User: Which surface of ATG12B, a ubiquitin-like autophagy protein from Streptophyta, does this nanobody cover? Both chains are numbered sequentially from their first residue.
Target sequence: MATESPNSVQKIVVHLRATGGAPILKQSKFKVSGSDKFANVIDFLRRQLHSDSLFVYVNSAFSPNPDESVIDLYNNFGFDGKLVVNYACSMAWG
Starting nanobody, the first parent: DVQLQASGGGSVQAGGSLRLSCVASQNLDSFSGTGWYRQVPGSQRERVALIYKGRTFYAGSVEGRFTISRDNAKNSIYLQMNNLKPEDSAVYYCRAVRLGPYWGQGTQVTVSS

The predicted pose of the binder on its target:
């Protein structure tokens, strides 16, 4: 086999994208270990936003479980070394 | 080592149906995600359908026409393609993810008007 365990310890660039009028972060991209839990991304956003509520999702409307690994999310929903993570501070559901 | 064998491609008139099959060499529950991608010459592969930990996701262009499913007893992933359109013509690849991605070989789908 040419590859045995691709991307198992790879660093993933998480690209945070503001939606629903949420504040645009000064630092919108950061690296995490693929073995990190999605909870680490959520915690980073909470620290930056100081908001009463925070909604974090990929692929338009899917909110991953906090204990999902970042590498797994990247390999299913990411591209070009990057996982786009959308966030909003309020649900504007009409 | 993970092997994926795709089949079921072919030629069909617009409005027709095809069913793609992909047999995995390992139990489907060992993958966090299983799905189908397609590629037209000169373009990147695009995700068509995905089952990720029991949830399904479709590209907007195929939603309502395509259905992804699994049969764990046969280690098989299926894509039922209904109401096919010429723009659905592409090479279709099945894909399974366990930490990293694994790809099947392509199967050609050609839809004539």
């Amino acid at each position: 086999m040419a590859t045995e365990s691709p991307n198992s310890v790879q660093k993933i660039v998480v690209h945070l994208r503001a939606t629903g009028g949420a504040p645009i972060l000064k630092q919108s991209k950061f690296k995490v270990s693929g073995s990190d839990k999605f909870a680490n991304v959520i915690d980073f956003l909470r620290r930056q936003l100081h908001s009463d509520s925070l909604f974090v999702y990929v692929n338009s409307a899917f909110s991953p479980n906090p204990d999902e690994s970042v590498i797994d999310l990247y390999n299913n929903f990411g591209f070009d070394g990057k996982l786009v993570v959308n966030y909003a501070c309020s649900m504007a559901w009409g | 080592d993970v092997q994926l064998q795709a089949s079921g491609g072919g030629s069909v008139q617009a409005g027709g149906s095809l069913r793609l099959s992909c047999v995995a060499s390992q139990n489907l529950d060992s993958f966090s995600g299983t799905g189908w991608y397609r590629q037209v010459p000169g373009s990147q592969r695009e995700r068509v359908a995905l089952i990720y930990k029991g949830r399904t996701f479709y590209a907007g262009s195929v939603e309502g026409r395509f259905t992804i499913s699994r049969d764990n007893a046969k280690n098989s992933i299926y894509l039922q393609m209904n109401n096919l359109k010429p723009e659905d013509s592409a090479v279709y690849y099945c894909r399974a993810v366990r930490l990293g991605p694994y790809w099947g070989q392509g199967t050609q789908v050609t839809v004539s008007s």

Advisor: It covers a patch built from a helical stretch (D72, L73, N75, N76, F77) and nearby loops (N59, S60, F62, S63, P64, N65, E68). F62, L73 and F77 are greasy, E68 and D72 are negatively charged, and the asparagines offer hydrogen bonds. The binder's CDR2 supplies L50, Y52, K53, R55 and F57; CDR1 adds S32, CDR3 adds R95, V97 and L99, and framework R47 reaches N59 and N76. These structures and binding effects are all plausible estimates from a computer model; none has been measured.

User: Statement: S to A at position 32 plus L to I at position 99 would impair recognition of the target. True?

Advisor: True, recognition is predicted to be impaired, and by a wide margin, so the parent stays. In the parent, binder S32 in CDR1 hydrogen-bonds target D72 and N76, while the backbone of L99 in CDR3 bonds N75. The model cannot place the mutant reliably, so its new contacts are unknown. One likely factor is that A has no hydroxyl to replace the one on S32, but the two mutations are not separated.

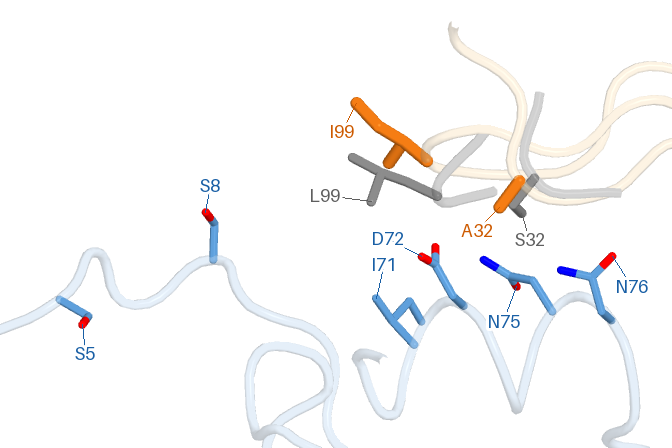
S to A at position 32 and L to I at position 99, with old side chains gray, new ones orange and target residues including D72, N75 and N76 blue. Each close-up shows one of several predicted models, with close polar atoms joined by dashes; the description keeps to bonds found in a majority of the models.

User: What does L to V at position 50 with Y to D at position 52 do to the binder's affinity for the target?

Advisor: It lowers it sharply, by prediction, and the parent is unchanged. Both residues are in CDR2. L50 rests against target F77, and Y52 touches F62, E68, L73, N76 and F77 while hydrogen-bonding E68. No dependable position emerges for the mutant. D is small and negatively charged, so it probably suits neither the greasy residues nor E68; how much V contributes is unclear.

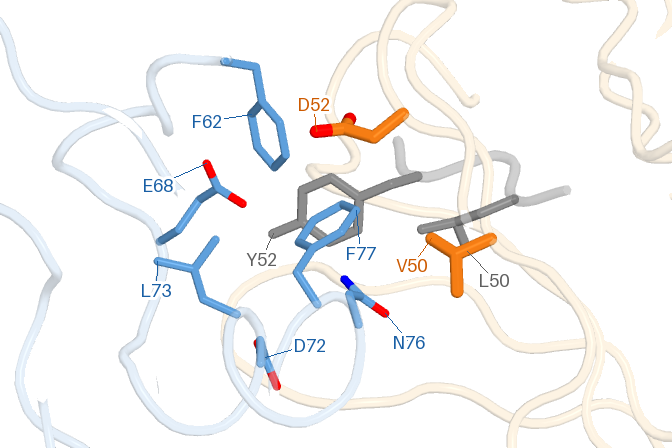
Y to D at position 52 and L to V at position 50, near target residues F62, E68, L73, N76 and F77.

User: If you tried G to P at position 33 and K to W at position 53, what outcome for binding would you anticipate?

Advisor: A large decline is expected, and the parent remains. G33, in CDR1, only grazes target N76, whereas K53 in CDR2 forms salt bridges with E68 and D72. The mutant's pose is too uncertain to read contacts from. W carries no charge, so losing the attraction to those two acids is a reasonable suspect, though P at 33 could also matter.

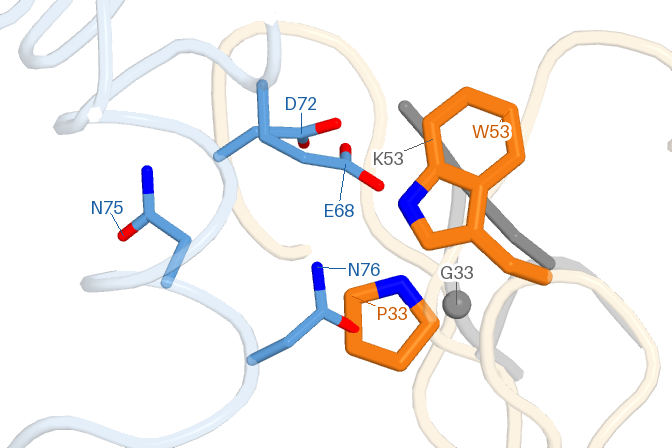
K to W at position 53 and G to P at position 33, laid onto the earlier design's pose near target residues E68, D72, N75 and N76.

User: Statement: Y to F at position 52 with R to H at position 55 would impair recognition of the target. True?

Advisor: Not true; recognition is predicted to improve, and this mutant becomes the parent. F52 keeps all of Y52's packing on target F62, E68, L73, N76 and F77 but gives up the hydrogen bond to E68. At the other CDR2 position, H55 still packs on F62, as R55 did. K53 also loses its salt bridge with D72. The contacts show no gain that accounts for the result; perhaps the greasier F ring is simply more at ease here.

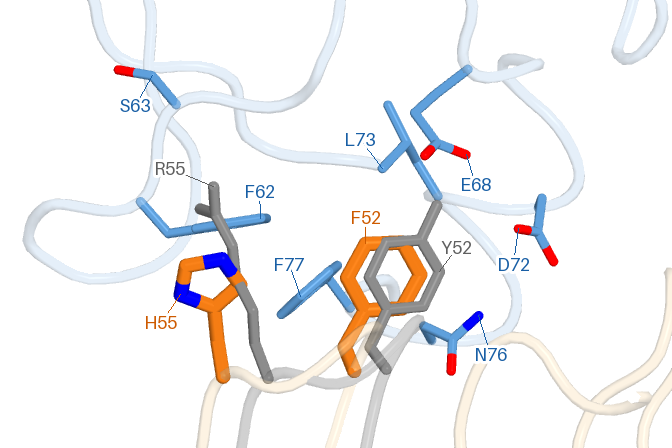
Y to F at position 52 and R to H at position 55, near target residues F62, S63, E68, L73 and F77.

User: On that parent, what does S to N at position 32 with F to D at position 57 do to affinity?

Advisor: Affinity is predicted to fall a long way, so the parent holds. N32 keeps the hydrogen bonds to target D72 and N76. In CDR2, F57 had packed on F62 and F77; D57 hydrogen-bonds N59 instead. Elsewhere, L50 loses its packing on N76 and L99's backbone loses its bond to N75. Swapping a greasy ring for a charged group may cost packing, but the pairing leaves the blame open.

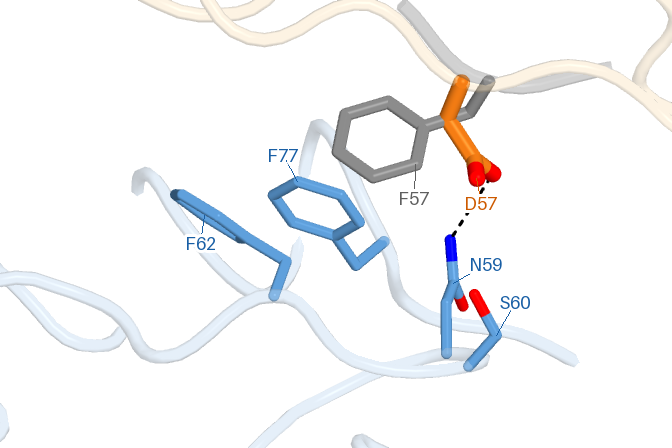
F to D at position 57, near target residues N59, S60, F62 and F77.

User: If you tried F to W at position 57 and R to L at position 95, what would you anticipate for binding?

Advisor: A steep decline, according to the model, with no change of parent. F57 packs on target F62 and F77, and the side chain of R95 in CDR3 hydrogen-bonds the backbone of N75. The mutant has no trustworthy pose. L cannot hydrogen-bond through its side chain, which may explain part of the loss; W is larger than F, but its share cannot be told apart.

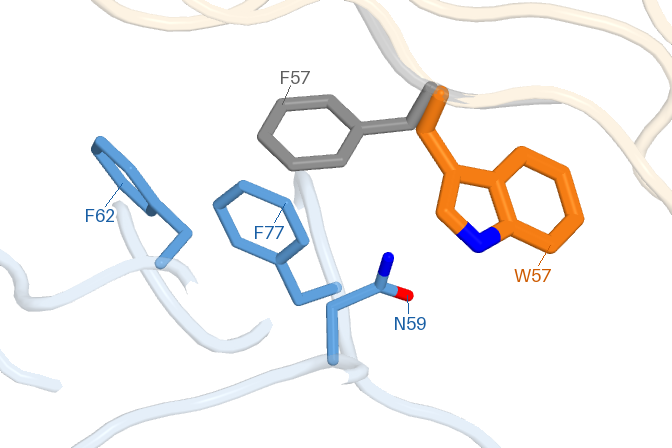
F to W at position 57, laid onto the earlier design's pose near target residues N59, F62 and F77.

User: Statement: F to I at position 52 along with L to N at position 99 would impair recognition of the target. True?

Advisor: True, the computed recognition is badly impaired, and the parent carries on. F52 spreads over target F62, E68, L73, N76 and F77, while L99's backbone bonds N75. Where the mutated side chains end up is not resolved with any confidence. I is greasy but lacks an aromatic ring, so it may fill this spot less well; the polar N at 99 remains an equally open suspect.

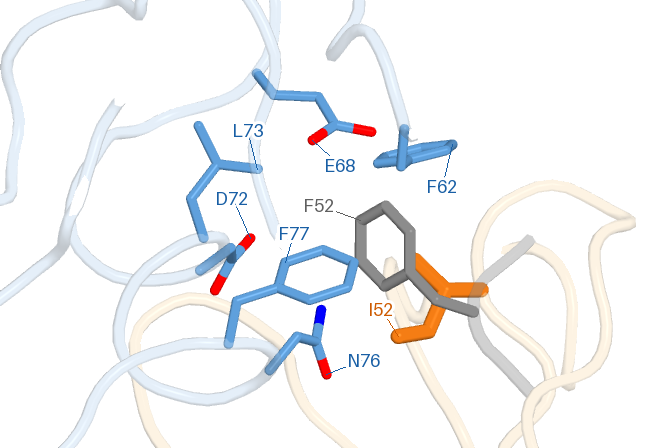
F to I at position 52, near target residues F62, E68, L73, N76 and F77.

User: What does F to V at position 52 with L to G at position 99 do to the binder's affinity?

Advisor: It is predicted to lower it greatly; the parent is kept. V52 still packs on target F62, N76 and F77 but loses E68 and L73, as its smaller size would suggest. G99's backbone bonds D72 rather than N75. There are gains too: S32 packs on D72 and bonds N76 through its backbone, and V97 reaches D72. K53 stops packing on E68. The new contacts evidently do not compensate, and neither mutation is isolated.

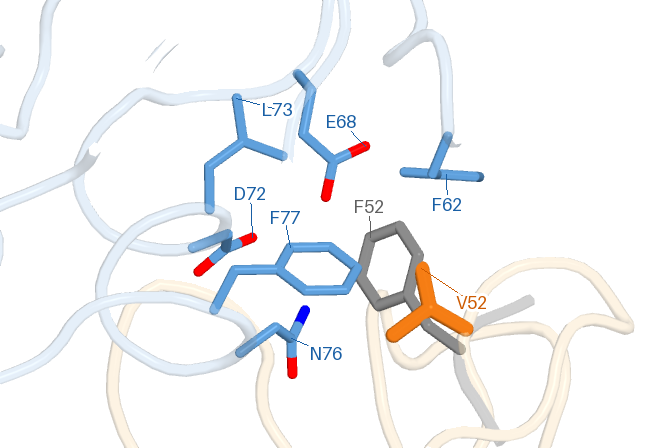
F to V at position 52, here paired with L to G at position 99, near target residues F62, E68, L73, N76 and F77.

User: If you tried the same F to V at position 52, but with V to T at position 97, what would you anticipate?

Advisor: Again a large predicted decline, leaving the parent in place. F52 has the broad packing already described, and V97 in CDR3 packs on target N75 and N76. This time the model finds no reliable arrangement. V's smaller surface at 52 is a plausible common factor in both pairs, but T, which is more polar than V, may also hurt at 97.

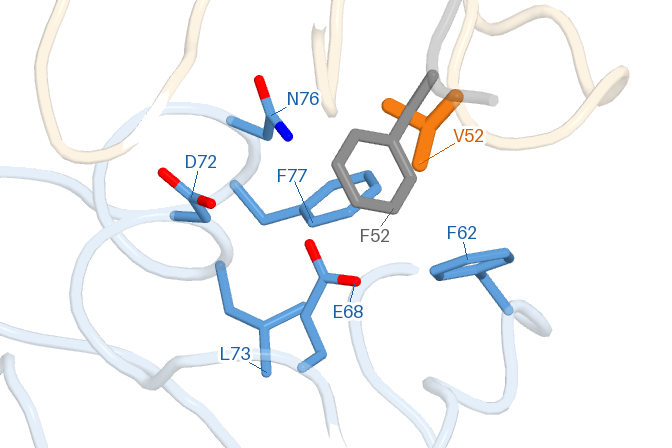
F to V at position 52, here paired with V to T at position 97, near target residues F62, E68, L73, N76 and F77.

User: Statement: H to R at position 55 with F to D at position 57 would impair recognition of the target. True?

Advisor: Not true; the model favors this mutant, which becomes the new parent. R55 packs on target F62 as H55 did, and its side chain adds a hydrogen bond to the backbone of S63. D57 bonds N59 and still packs on F62, though it gives up F77. G33's backbone gains a bond to N76 and F52 gains packing on D72, while S32 loses its bond to D72. The added polar contacts may help. D at 57 fell earlier beside N32, so its effect seems to depend on its companions.

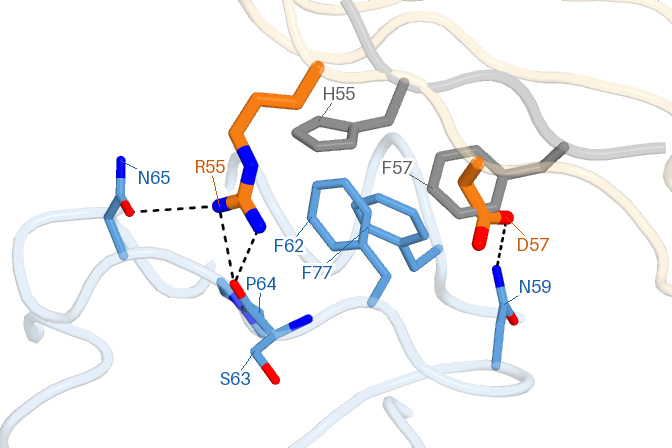
F to D at position 57 and H to R at position 55, near target residues N59, F62, S63, N65 and F77.

User: What does S to D at position 32 with V to D at position 97 do to affinity?

Advisor: Predicted affinity drops heavily, and the parent stands. S32 hydrogen-bonds target N76, and V97 packs on N75 and N76. The mutant cannot be positioned with confidence. Both changes bring negative charge to a region that includes D72, so repulsion is a fair inference, without showing which D does more harm.

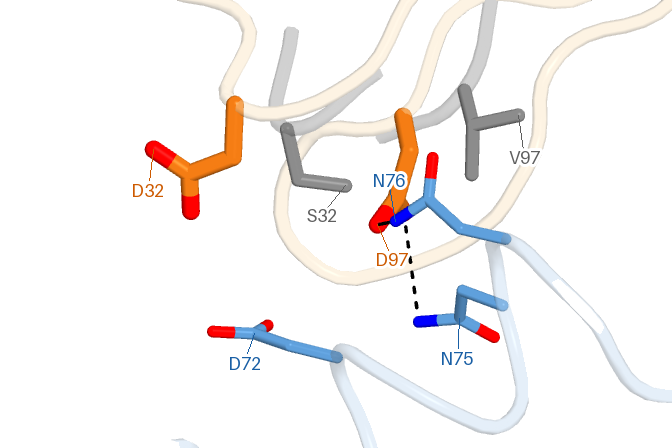
V to D at position 97 and S to D at position 32, near target residues D72, N75 and N76.

User: If you tried V to L at position 97 and L to H at position 99, what outcome would you anticipate?

Advisor: A marked decline is expected, and the parent does not change. L97 keeps target N75 but loses N76. L99 had only a slight contact with N75, and H99 has no lasting one. L50 gains packing on N76, yet S32 and G33's backbone both lose hydrogen bonds to N76, and R47 no longer packs on N59. The bulkier L at 97 may disturb the fit, but H at 99 is not ruled out.

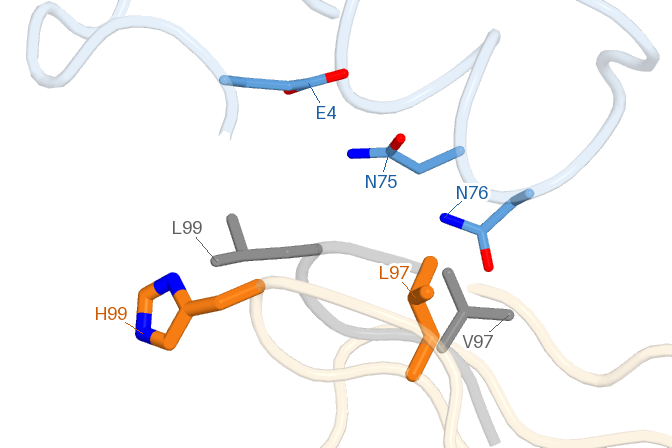
V to L at position 97 and L to H at position 99, near target residues E4, N75 and N76.

User: Statement: K to H at position 53 plus R to T at position 95 would impair recognition of the target. True?

Advisor: True, a severe loss of recognition is predicted, so the parent is retained. K53 packs on target E68 and forms salt bridges with E68 and D72; the side chain of R95 hydrogen-bonds the backbones of N75 and N76. No firm pose is available for the mutant. H is shorter than K and mostly uncharged at neutral pH, and T is much shorter than R, so both may weaken these polar links.

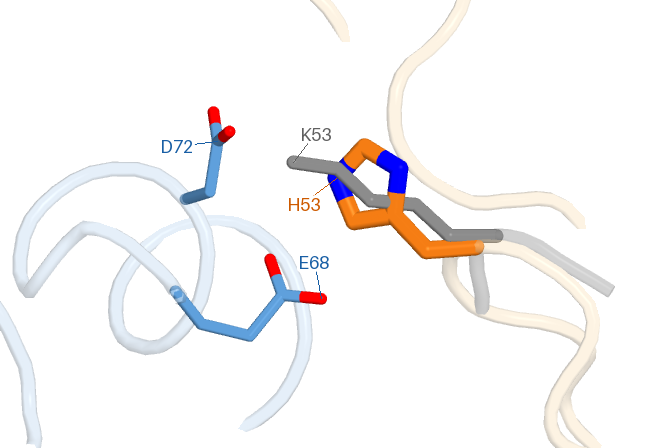
K to H at position 53, laid onto the earlier design's pose near target residues E68 and D72.

User: What does L to I at position 28 with G to N at position 33 do to the binder's affinity?

Advisor: It is predicted to reduce it strongly, and the parent persists. Both positions are in CDR1. L28 has no lasting contact with the target, while G33's backbone hydrogen-bonds N76. The mutant's placement is unclear. N adds a side chain where G has none, which could crowd the spot; L to I is a milder change, but it is not tested alone.

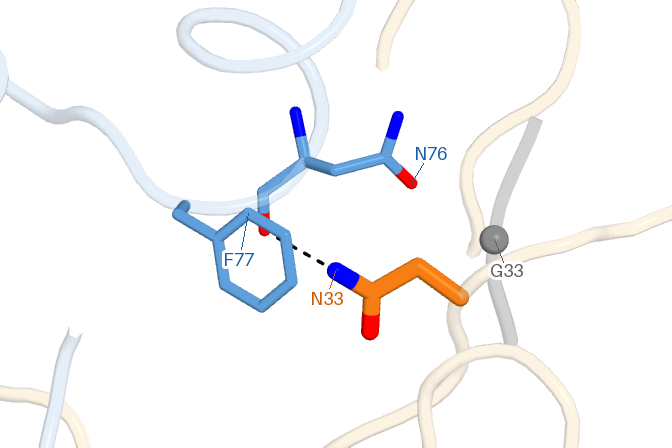
G to N at position 33, near target residues N76 and F77.

User: If you tried T to H at position 34 and L to I at position 50, what would you anticipate for binding?

Advisor: An improvement, in the model's estimate, and this mutant is the new parent. T34 in CDR1 has no steady target contact, and H34 merely brushes N76. I50 packs on F77 just as L50 did. G33's backbone even loses its bond to N76. These contacts do not explain the gain, and the credit cannot be divided between the two mutations.

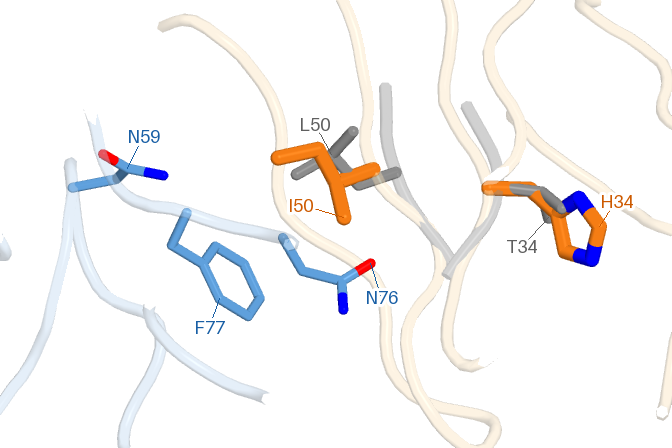
L to I at position 50 and T to H at position 34, near target residues N59, N76 and F77.

User: Statement: S to N at position 32 with K to N at position 53 would impair recognition of the target. True?

Advisor: True, a clear decline is predicted, though not one of the largest, and the parent stays. N32 keeps the bond to target N76 and adds one to D72. N53 hydrogen-bonds E68 but loses K53's salt bridges with E68 and D72, while R55 gains one with E68. The lost positive charge at 53 probably outweighs those gains.

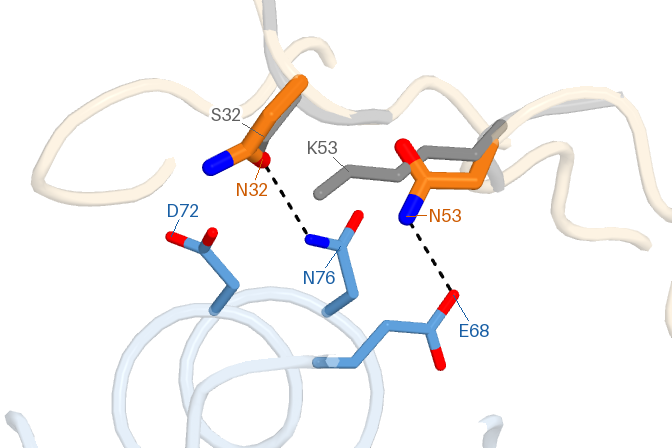
S to N at position 32 and K to N at position 53, near target residues E68, D72 and N76.

User: Which design is the overall best?

Advisor: The current parent, predicted to bind far better than the starting nanobody. It differs by H34, I50, F52 and D57; position 55 is back to its original R.
Final nanobody: DVQLQASGGGSVQAGGSLRLSCVASQNLDSFSGHGWYRQVPGSQRERVAIIFKGRTDYAGSVEGRFTISRDNAKNSIYLQMNNLKPEDSAVYYCRAVRLGPYWGQGTQVTVSS

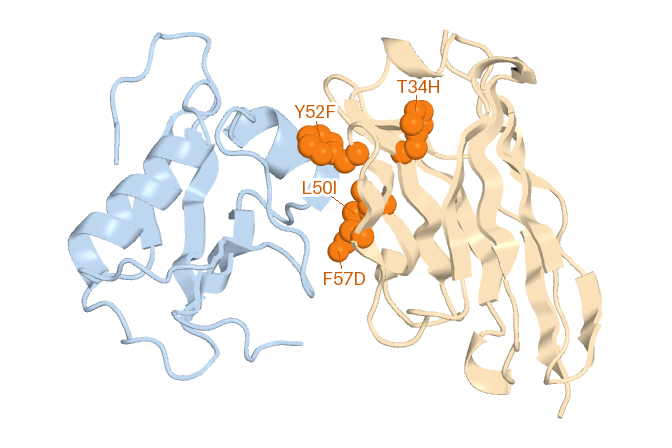
The whole final complex, with the target pale blue, the binder pale orange and the side chains that differ from the start shown as orange spheres.

User: So what does this target want from a binder?

Advisor: The predictions favor a CDR2 that combines grease with well-placed charge. Position 52 wants a large aromatic side chain for F62, L73 and F77: F is in the best design, while D, I and V all came with large declines. Position 50 wants a greasy residue against F77, and I serves. Position 53 wants K facing E68 and D72; W, H and N all accompanied losses.

Position 55 accepts H or R, with R able to reach the S63 backbone. Position 57 can use D to bond N59, but that worked beside R55 and failed beside N32, so it is a conditional choice.

Around the asparagines, keep S at 32, R at 95 to bond the N75 backbone, and V at 97. Keeping G at 33 and L at 99 is also the safer course, even though L99 makes little contact in the later designs. Avoid adding negative charge near E68 and D72, shrinking the aromatic at 52, or removing the positive charge at 53. Nearly all of this advice rests on paired mutations, so it describes combinations more surely than single residues.